A binder for this site has to cover exposed aromatic and methionine side chains while also satisfying the threonines, asparagines and charged groups among them, since polar atoms are costly to bury without a partner. The mostly helical surface belongs to a STAS/SEC14 domain-containing protein from Flammeovirga.

Target sequence: MDYNISTNTYLVRLTLEGTPQIDSLVQALNECSSFVNQNHHNLLFIDGSQLACPFDITDKYSIITKLGELGFSRKTQIVVVTSSSHFERNTLETMGYNRGWSINTFKKLHEAKDWIDAYIDINNVENQMKVC

Starting minibinder, 92 residues: FNMSEEDVRFLLSFAKIISKLAKEAGLPGISYDWVKTDEDALELLDIIEKAIKKLKKKGKIIDGDFRLMMRNVEILREIARKAIRNPRNGNN

Here is the predicted structure of the unmutated complex.
Amino acid sequence: MDYNISTNTYLVRLTLEGTPQIDSLVQALNECSSFVNQNHHNLLFIDGSQLACPFDITDKYSIITKLGELGFSRKTQIVVVTSSSHFERNTLETMGYNRGWSINTFKKLHEAKDWIDAYIDINNVENQMKVC
Amino acid sequence: FNMSEEDVRFLLSFAKIISKLAKEAGLPGISYDWVKTDEDALELLDIIEKAIKKLKKKGKIIDGDFRLMMRNVEILREIARKAIRNPRNGNN
């Protein structure tokens, strides 16, 4: 699995490509955590739209239980683009919510971008700039 | 199966996560290689439910996850029951 981390004033974007590999995702998230914590919005955008297939639910569960260990604060807003079914996406979000994490998942890239833009507008009036 | 491929994949993935949690809690893992039919899926879901309840009793899963997992069992049961009632290619 290949990944790219980019950051701007609004968010940290993690872009994933190829075949899902959990060890690579753990490494990528560990690299992201300090950048996300330093970002004013605490916003992590995980773009999985280019993956060959979605991560297995057991891998997603493992990640959710490790988010604190990986260095993320509970203030982190996690936005995920994934081709997973509504059923799987709801399961992921609920497992996060049950542990105090804010996770929002979307099937389409534009849906995630729209949510991010709305989030930025609501929570930072002084910096009302559009994301992506 | 008359269940969709997506629903079968989720059922087996769900069995896999419950089996992992059970083994970590010192309980027997869940075998699911024998599951070939929608009727087998209902039998697997009964096994999964019993494991979830044991995990809850041992304090190995939090209340919110217990409620989620039990809801997932009931949704998958309804899917399997519909597939059995409609043997001509449900979502497949």
């Amino acid at each position: 699995m290949d990944y790219n981390i980019s950051t701007n004033t609004y968010l940290v974007r993690l872009t994933l490509e190829g075949t899902p590999q959990i060890d690579s995702l753990v490494q990528a998230l560990n690299e992201c955590s300090s950048f996300v914590n330093q970002n004013h919005h605490n916003l992590l955008f995980i773009d999985g739209s280019q993956l060959a297939c979605p991560f297995d639910i057991t891998d997603k569960y493992s990640i959710i239980t490790k988010l604190g260990e990986l260095g993320f604060s509970r203030k982190t807003q996690i936005v995920v683009v994934t081709s997973s079914s509504h059923f799987e996406r709801n399961t992921l979000e609920t497992m996060g919510y049950n542990r105090g994490w804010s996770i929002n998942t979307f099937k389409k890239l534009h849906e995630a971008k729209d949510w991010i833009d709305a989030y930025i507008d609501i929570n930072n009036v002084e910096n009302q700039m559009k994301v992506c | 199966f008359n269940m969709s491929e997506e629903d079968v994949r989720f059922l087996l993935s769900f069995a896999k996560i419950i089996s992992k949690l059970a083994k970590e809690a010192g309980l027997p893992g869940i075998s699911y290689d024998w599951v070939k039919t929608d009727e087998d899926a209902l039998e697997l879901l009964d096994i999964i439910e019993k494991a979830i309840k044991k995990l809850k009793k041992k304090g190995k899963i939090i209340d919110g996850d217990f409620r989620l997992m039990m809801r997932n069992v009931e949704i998958l049961r309804e899917i399997a029951r519909k597939a059995i009632r409609n043997p001509r290619n449900g979502n497949n």

All structures and binding effects here were computed, not measured.

At the start, the binder's first helix laid Glu6 against target Ser85, Phe10 against target Phe87 and Glu88, Ile17 against target Thr58, and Leu21 against target Tyr61, while Lys16 paired with target Asp56. Binder Ile62, in a loop, covered target Asn98 and Arg99. From the binder's third helix, Asp65 and the Gly64 backbone hydrogen-bonded to that asparagine, Leu68 met target Thr91, Thr94 and Met95, and Ile75 reached target Phe87. Each variant was built on and compared with the template, meaning the best design so far.

I62A with L68M left the predicted hold on the target looser than the template's. Alanine shortened the loop side chain that had covered target Asn98 and Arg99, and methionine replaced a compact leucine with a more flexible chain. Either could have cost packing, but the variant could not be placed reliably.

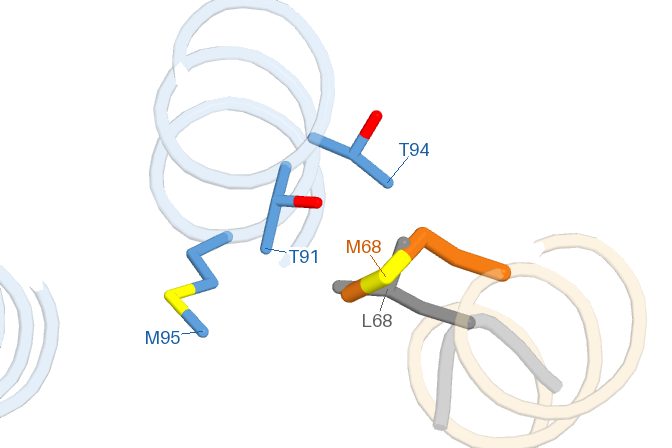
L68M beside target Thr91, Thr94 and Met95, with the old side chain gray, the new one orange and target residues blue. Each close-up shows one of several predicted models, with close polar atoms joined by dashes; some don't hold up in repeat predictions, and the text doesn't count them.

For E6Q, F10L and L68V, the computed verdict was a looser binder. No dependable binding geometry emerged. The edits removed a charge near target Ser85, a ring against target Phe87 and some reach toward the target threonines, so thinner packing was a plausible cause.

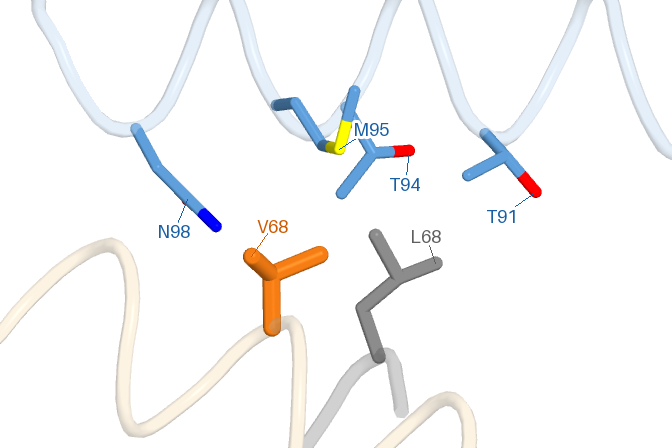
L68V with target Thr91, Thr94, Met95 and Asn98.

Compared with the template, the binder carrying D65F and N72L showed a predicted loss of affinity. Phenylalanine could reproduce neither the aspartate's hydrogen bond to target Asn98 nor its salt bridge to target Arg99. Binder Asn72, also on the third helix, had only grazed target Phe87 and Thr91. Where the replacements sat was uncertain.

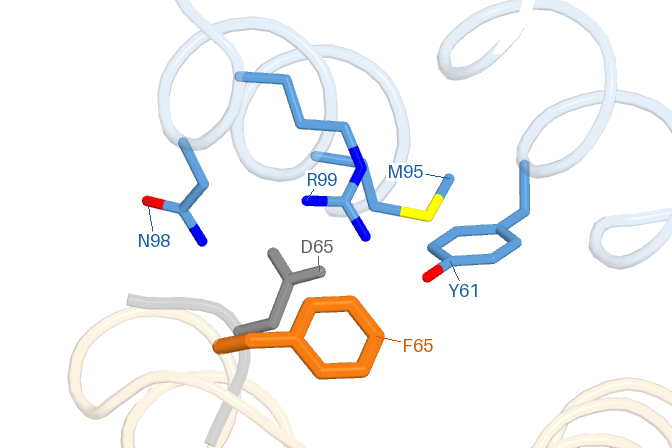
D65F with target Tyr61, Met95, Asn98 and Arg99.

Next came F10D with I62E, which lowered the modelled affinity. Both traded hydrophobic packing, on target Phe87 and Glu88 and on target Asn98 and Arg99 respectively, for carboxylates that are hard to strip of water. Without a trustworthy complex, neither edit could be singled out.

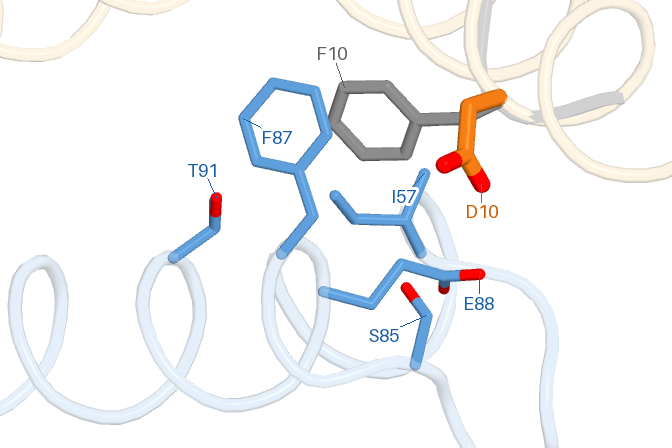
F10D, overlaid on the template's pose, with target Ile57, Ser85, Phe87, Glu88 and Thr91.

K20M with G64Y appeared to impair binding in the predictions. Binder Lys20, on the first helix, had lacked a steady partner, whereas Gly64 had brought the binder backbone up to target Asn98. A bulky tyrosine may have obstructed that approach, though the variant's placement was unresolved.

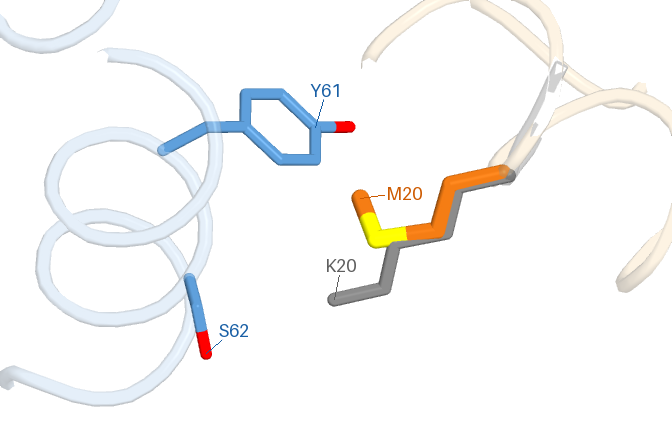
K20M, overlaid on the template's pose, with target Tyr61 and Ser62.

I17L with M69F made the predicted hold far tighter. Where the isoleucine had met only target Thr58, binder Leu17 packed against target Ile57, Thr58 and Tyr61 and made a backbone hydrogen bond to that threonine. On the third helix, binder Phe69 reached target Tyr61, replacing a methionine with no consistent contact. Fuller burial of this patch probably outweighed the packing lost from binder Lys16 to target Thr58 and from binder Leu68 to target Met95. Both edits entered the template.

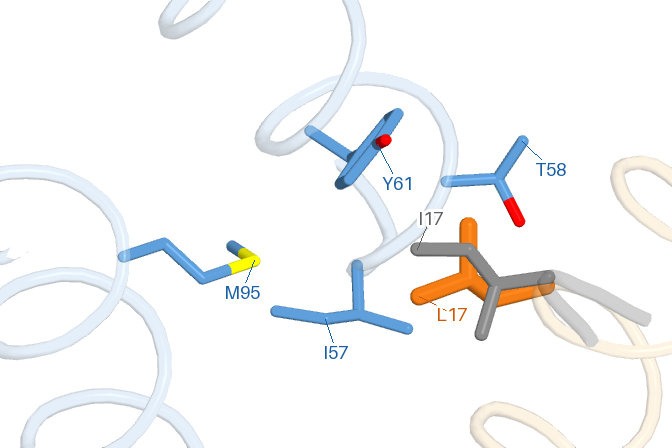
I17L with target Ile57, Thr58, Tyr61 and Met95.

F10N with L68W was computed to bind far more loosely than this new template. Binder Asn10 still touched target Phe87, and the tryptophan reached only the target threonines that leucine already covered. Its bulk may have shifted the helices, since hydrogen bonds from binder Asn72 to target Thr91 and from binder Leu17 to target Thr58 disappeared.

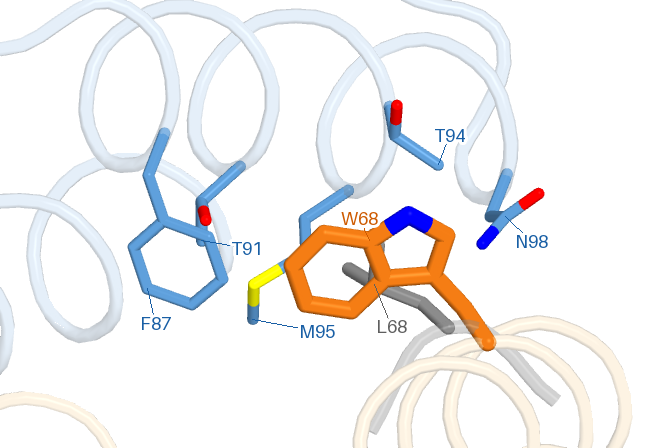
L68W with target Phe87, Thr91, Thr94, Met95 and Asn98.

The binder carrying F10E, G64A and N72K showed a large predicted loss of affinity. Locally things looked reasonable: binder Glu10 hydrogen-bonded to target Ser85, Ala64 kept the backbone bond to target Asn98, and Lys72 bonded to target Asn90, Thr91 and the Phe87 backbone. However, binder Glu6, Leu17 and Ile62 all gave up contacts, and the new polar bonds may not have repaid their desolvation.

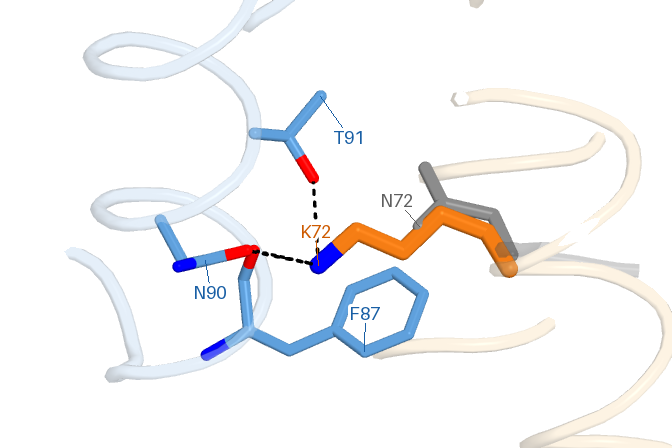
N72K with target Phe87, Asn90 and Thr91.

With F10D, S13E and L76F, modelled affinity was neither clearly raised nor lowered. Binder Asp10 hydrogen-bonded to target Ser85, nearby Glu13 bonded to the target Ile57 backbone, and binder Arg9 gained a salt bridge to target Glu88. Both new acids also sat near that glutamate, so repulsion may have cancelled the gains. Binder Phe76 met target Phe87 as leucine had. The template stayed unchanged.

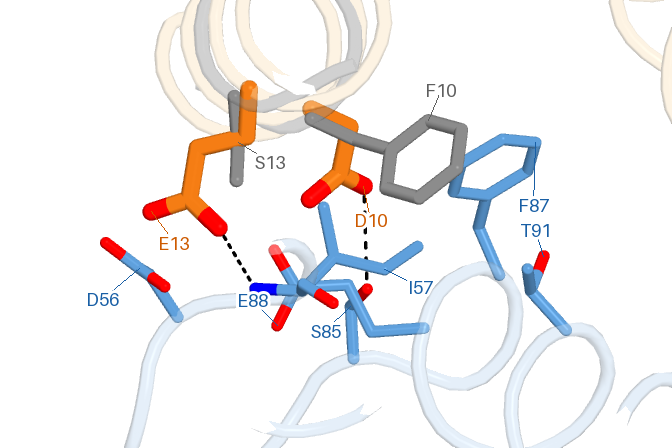
F10D and S13E with target Asp56, Ile57, Ser85, Phe87, Glu88 and Thr91.

E6L, D65V and F69R were predicted to impair binding severely. The complex was too uncertain to read, but valine could not keep the aspartate's polar links to target Asn98 and Arg99. Arginine also put a charge where a ring had met target Tyr61, and leucine removed one beside target Ser85.

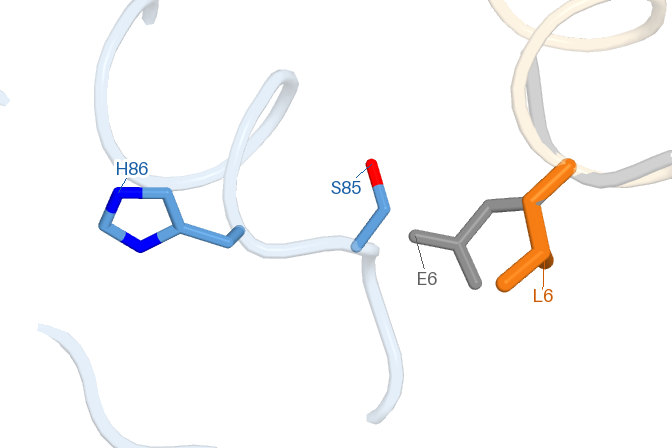
E6L, overlaid on the template's pose, with target Ser85 and His86.

I61G with D65L left the expected hold far looser, again without a reliable arrangement. Binder Ile61 had made no steady target contact, although glycine could have made its loop floppier. Leucine resembles aspartate in shape but cannot pair with target Asn98 or Arg99, which suggested that polarity mattered there.

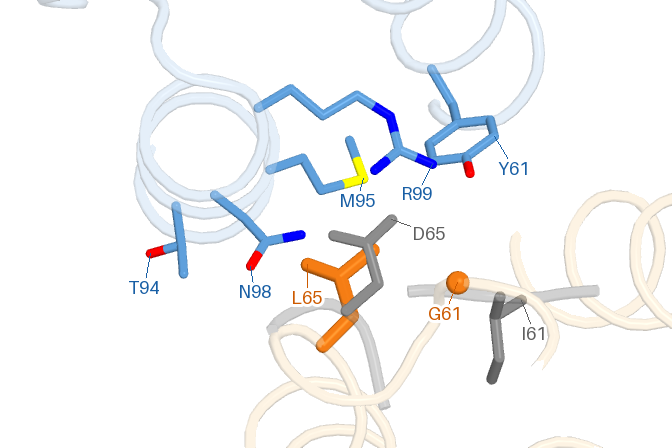
D65L and I61G with target Tyr61, Thr94, Met95, Asn98 and Arg99.

For D7N, F10Y and I61Y, the prediction was looser binding. Binder Tyr10 kept the old ring contacts, reached target Ile57 and hydrogen-bonded to target Thr91. Binder Asn7 stayed out of the interface, and the new loop tyrosine only brushed the target's own Tyr61. The cost may have lain elsewhere, as binder Glu6 left target Ser85 and binder Ile62 left target Arg99.

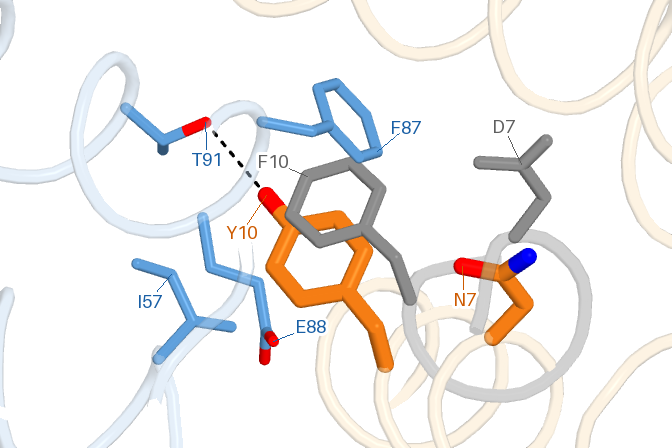
F10Y and D7N with target Ile57, Phe87, Glu88 and Thr91.

Against the template, the variant with L68I and F69Y lost computed affinity. Isoleucine, which branches closer to the backbone, kept target Thr94 but lost Thr91, while the tyrosine settled on target Met95 instead of Tyr61. A new salt bridge from binder Glu6 to target Lys107 apparently did not compensate.

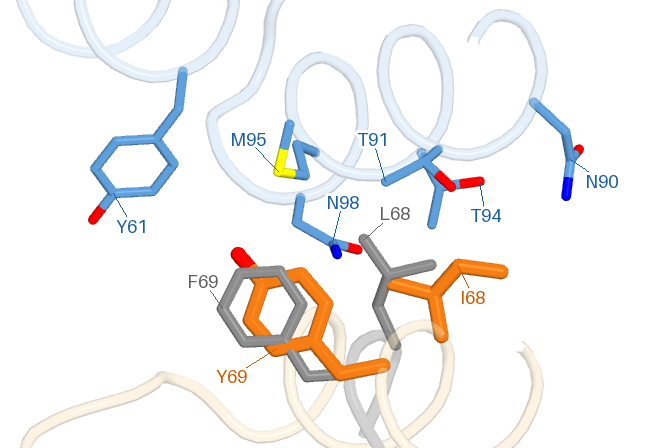
L68I and F69Y with target Tyr61, Asn90, Thr91, Thr94, Met95 and Asn98.

Next came F10N, L17F and S31R, which raised the predicted affinity. Binder Phe17 spread its ring over target Ile57, Thr58 and Tyr61, though without leucine's backbone hydrogen bond. Binder Asn10 bonded to target Ser85 while still touching Phe87, and the loop's new arginine found no steady partner. Binder Ser13 also gained a hydrogen bond to target Glu88, and binder Phe69 reached target Met95. All three edits were carried forward, and the presence of F10N here pointed to tryptophan as the likelier culprit in their earlier pairing.

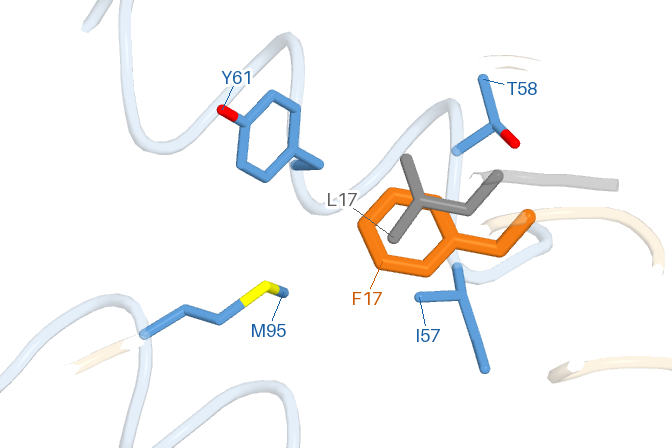
L17F with target Ile57, Thr58, Tyr61 and Met95.

L21M with L68F appeared to impair modelled binding greatly. Methionine merely skimmed target Tyr61, where leucine had packed. Binder Phe68 stayed on target Thr91 and Thr94, but binder Asn72 lost its hydrogen bond to the former. Tryptophan had shown the same pattern, suggesting that a ring here disturbed the next helical turn.

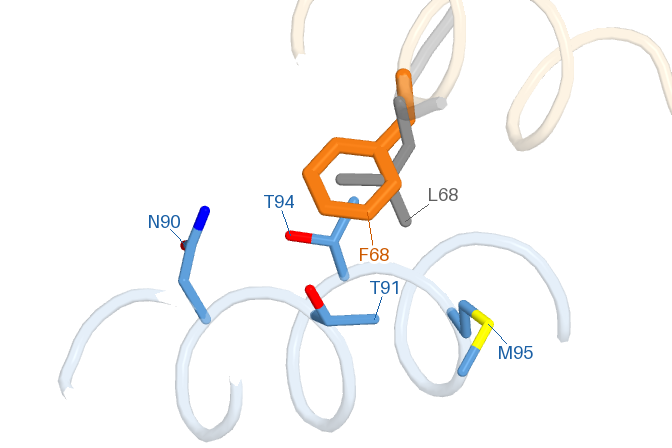
L68F with target Asn90, Thr91, Thr94 and Met95.

F17H with N72T made the predicted hold far looser and gave no credible placement. Histidine is smaller and more polar than phenylalanine, probably a poor trade against target Ile57 and Tyr61. Threonine may also have been too short to keep the asparagine's bond to target Thr91.

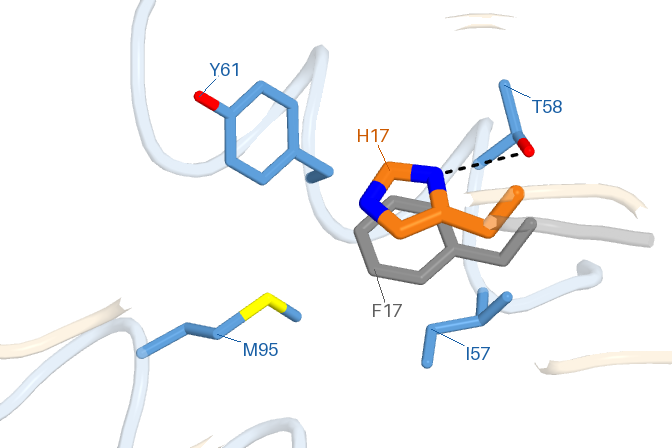
F17H with target Ile57, Thr58, Tyr61 and Met95.

For K20F with R31S, the computed verdict was a tighter binder. Binder Lys20 had by now come to rest on target Thr58, and phenylalanine kept that contact with a broad, uncharged face, while binder Phe17 extended to target Met95. Binder position 31 made no steady contact as either residue, so K20F was the likelier contributor, though it was not tested alone. This variant became the template.

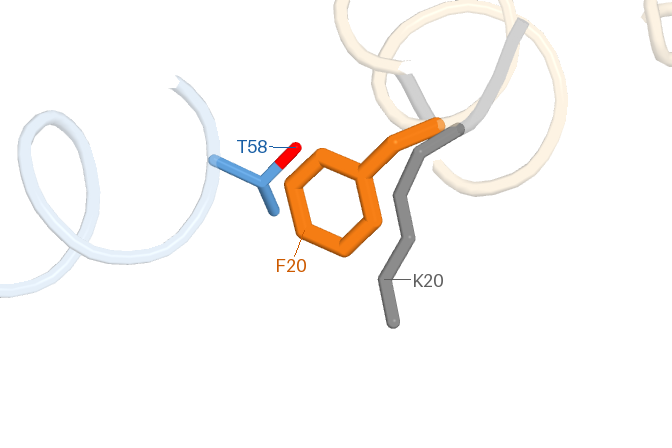
K20F with target Thr58.

The binder carrying N10Q and F14Y showed a predicted drop in affinity. Glutamine preserved the contacts with target Ser85 and Phe87, and binder Tyr14, a turn along, met that same ring as phenylalanine had. Yet binder Glu6, Ser13 and Phe17 lost their links to target Ser85, Glu88 and Met95 respectively, as though the larger side chains had nudged the first helix.

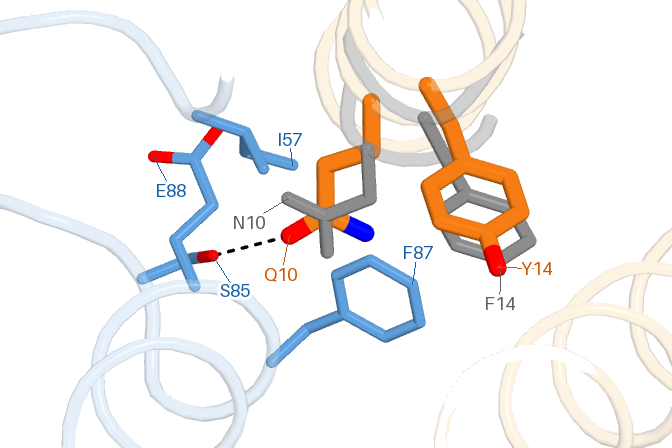
N10Q and F14Y with target Ile57, Ser85, Phe87 and Glu88.

With N10R, F20L and N72Y, expected affinity was sharply lowered. Arginine formed a salt bridge to target Glu88, but binder Ser13 lost its bond there and binder Phe14 came off target Phe87. Binder Leu20 scarcely reached target Thr58, while Tyr72 packed against target Ile57, Phe87 and Thr91 without the asparagine's hydrogen bond. The new contacts seemed to have displaced more useful ones.

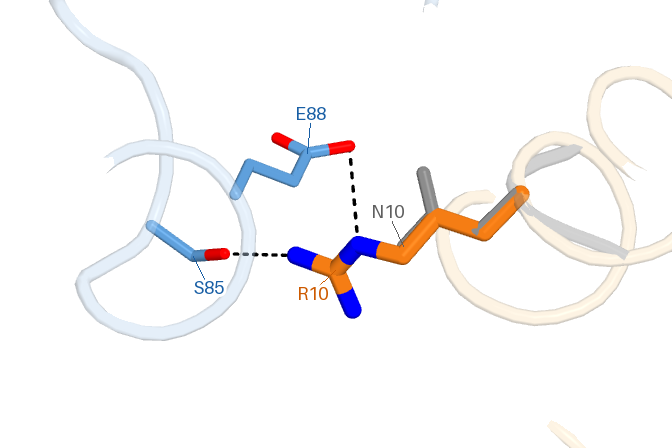
N10R, with the template overlaid on the variant's pose, beside target Ser85 and Glu88.

The best design overall was the template left by K20F and R31S. It differed from the start by F10N, I17F, K20F and M69F, had a confidently modelled interface, and was predicted to bind far better.

Final sequence: FNMSEEDVRNLLSFAKFISFLAKEAGLPGISYDWVKTDEDALELLDIIEKAIKKLKKKGKIIDGDFRLFMRNVEILREIARKAIRNPRNGNN

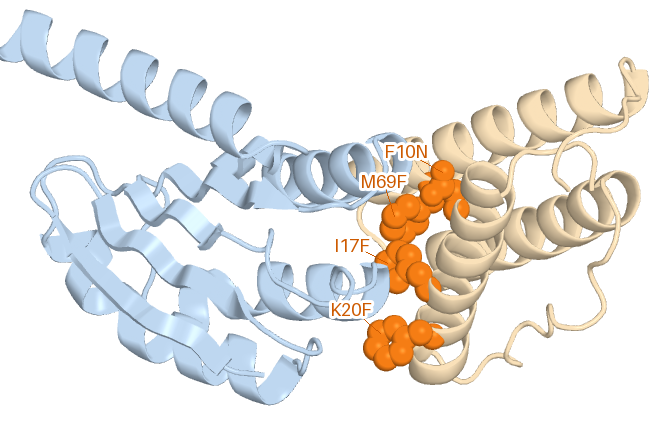
The whole final complex, with the target pale blue, the binder pale orange and side chains that differ from the start as orange spheres.

The predictions favored broad hydrophobic cover over target Ile57, Thr58, Tyr61 and Met95, supplied by phenylalanines at binder positions 17, 20 and 69 alongside Leu21. Target Phe87 was covered by binder Phe14 and Leu76. Around these patches, the favored polar partners were mostly short: binder Asn10 for target Ser85, binder Ser13 for target Glu88, binder Asn72 for target Thr91, and binder Asp65 for target Asn98 and Arg99, supported by the binder's Ile62 and Gly64. Binder Lys16 kept its pairing with target Asp56, and leucine remained the preferred fit at binder position 68, against target Thr91 and Thr94.

Because edits always came in groups, the cautions were inferences too. On the binder, the predictions disfavored hydrophobic replacements for Asp65, histidine at position 17, and every tested substitute for Leu68 or Asn72, while results at position 10 were mixed. An added ring, hydrogen bond or salt bridge was no guarantee of higher predicted affinity, particularly when neighboring contacts were lost along with it.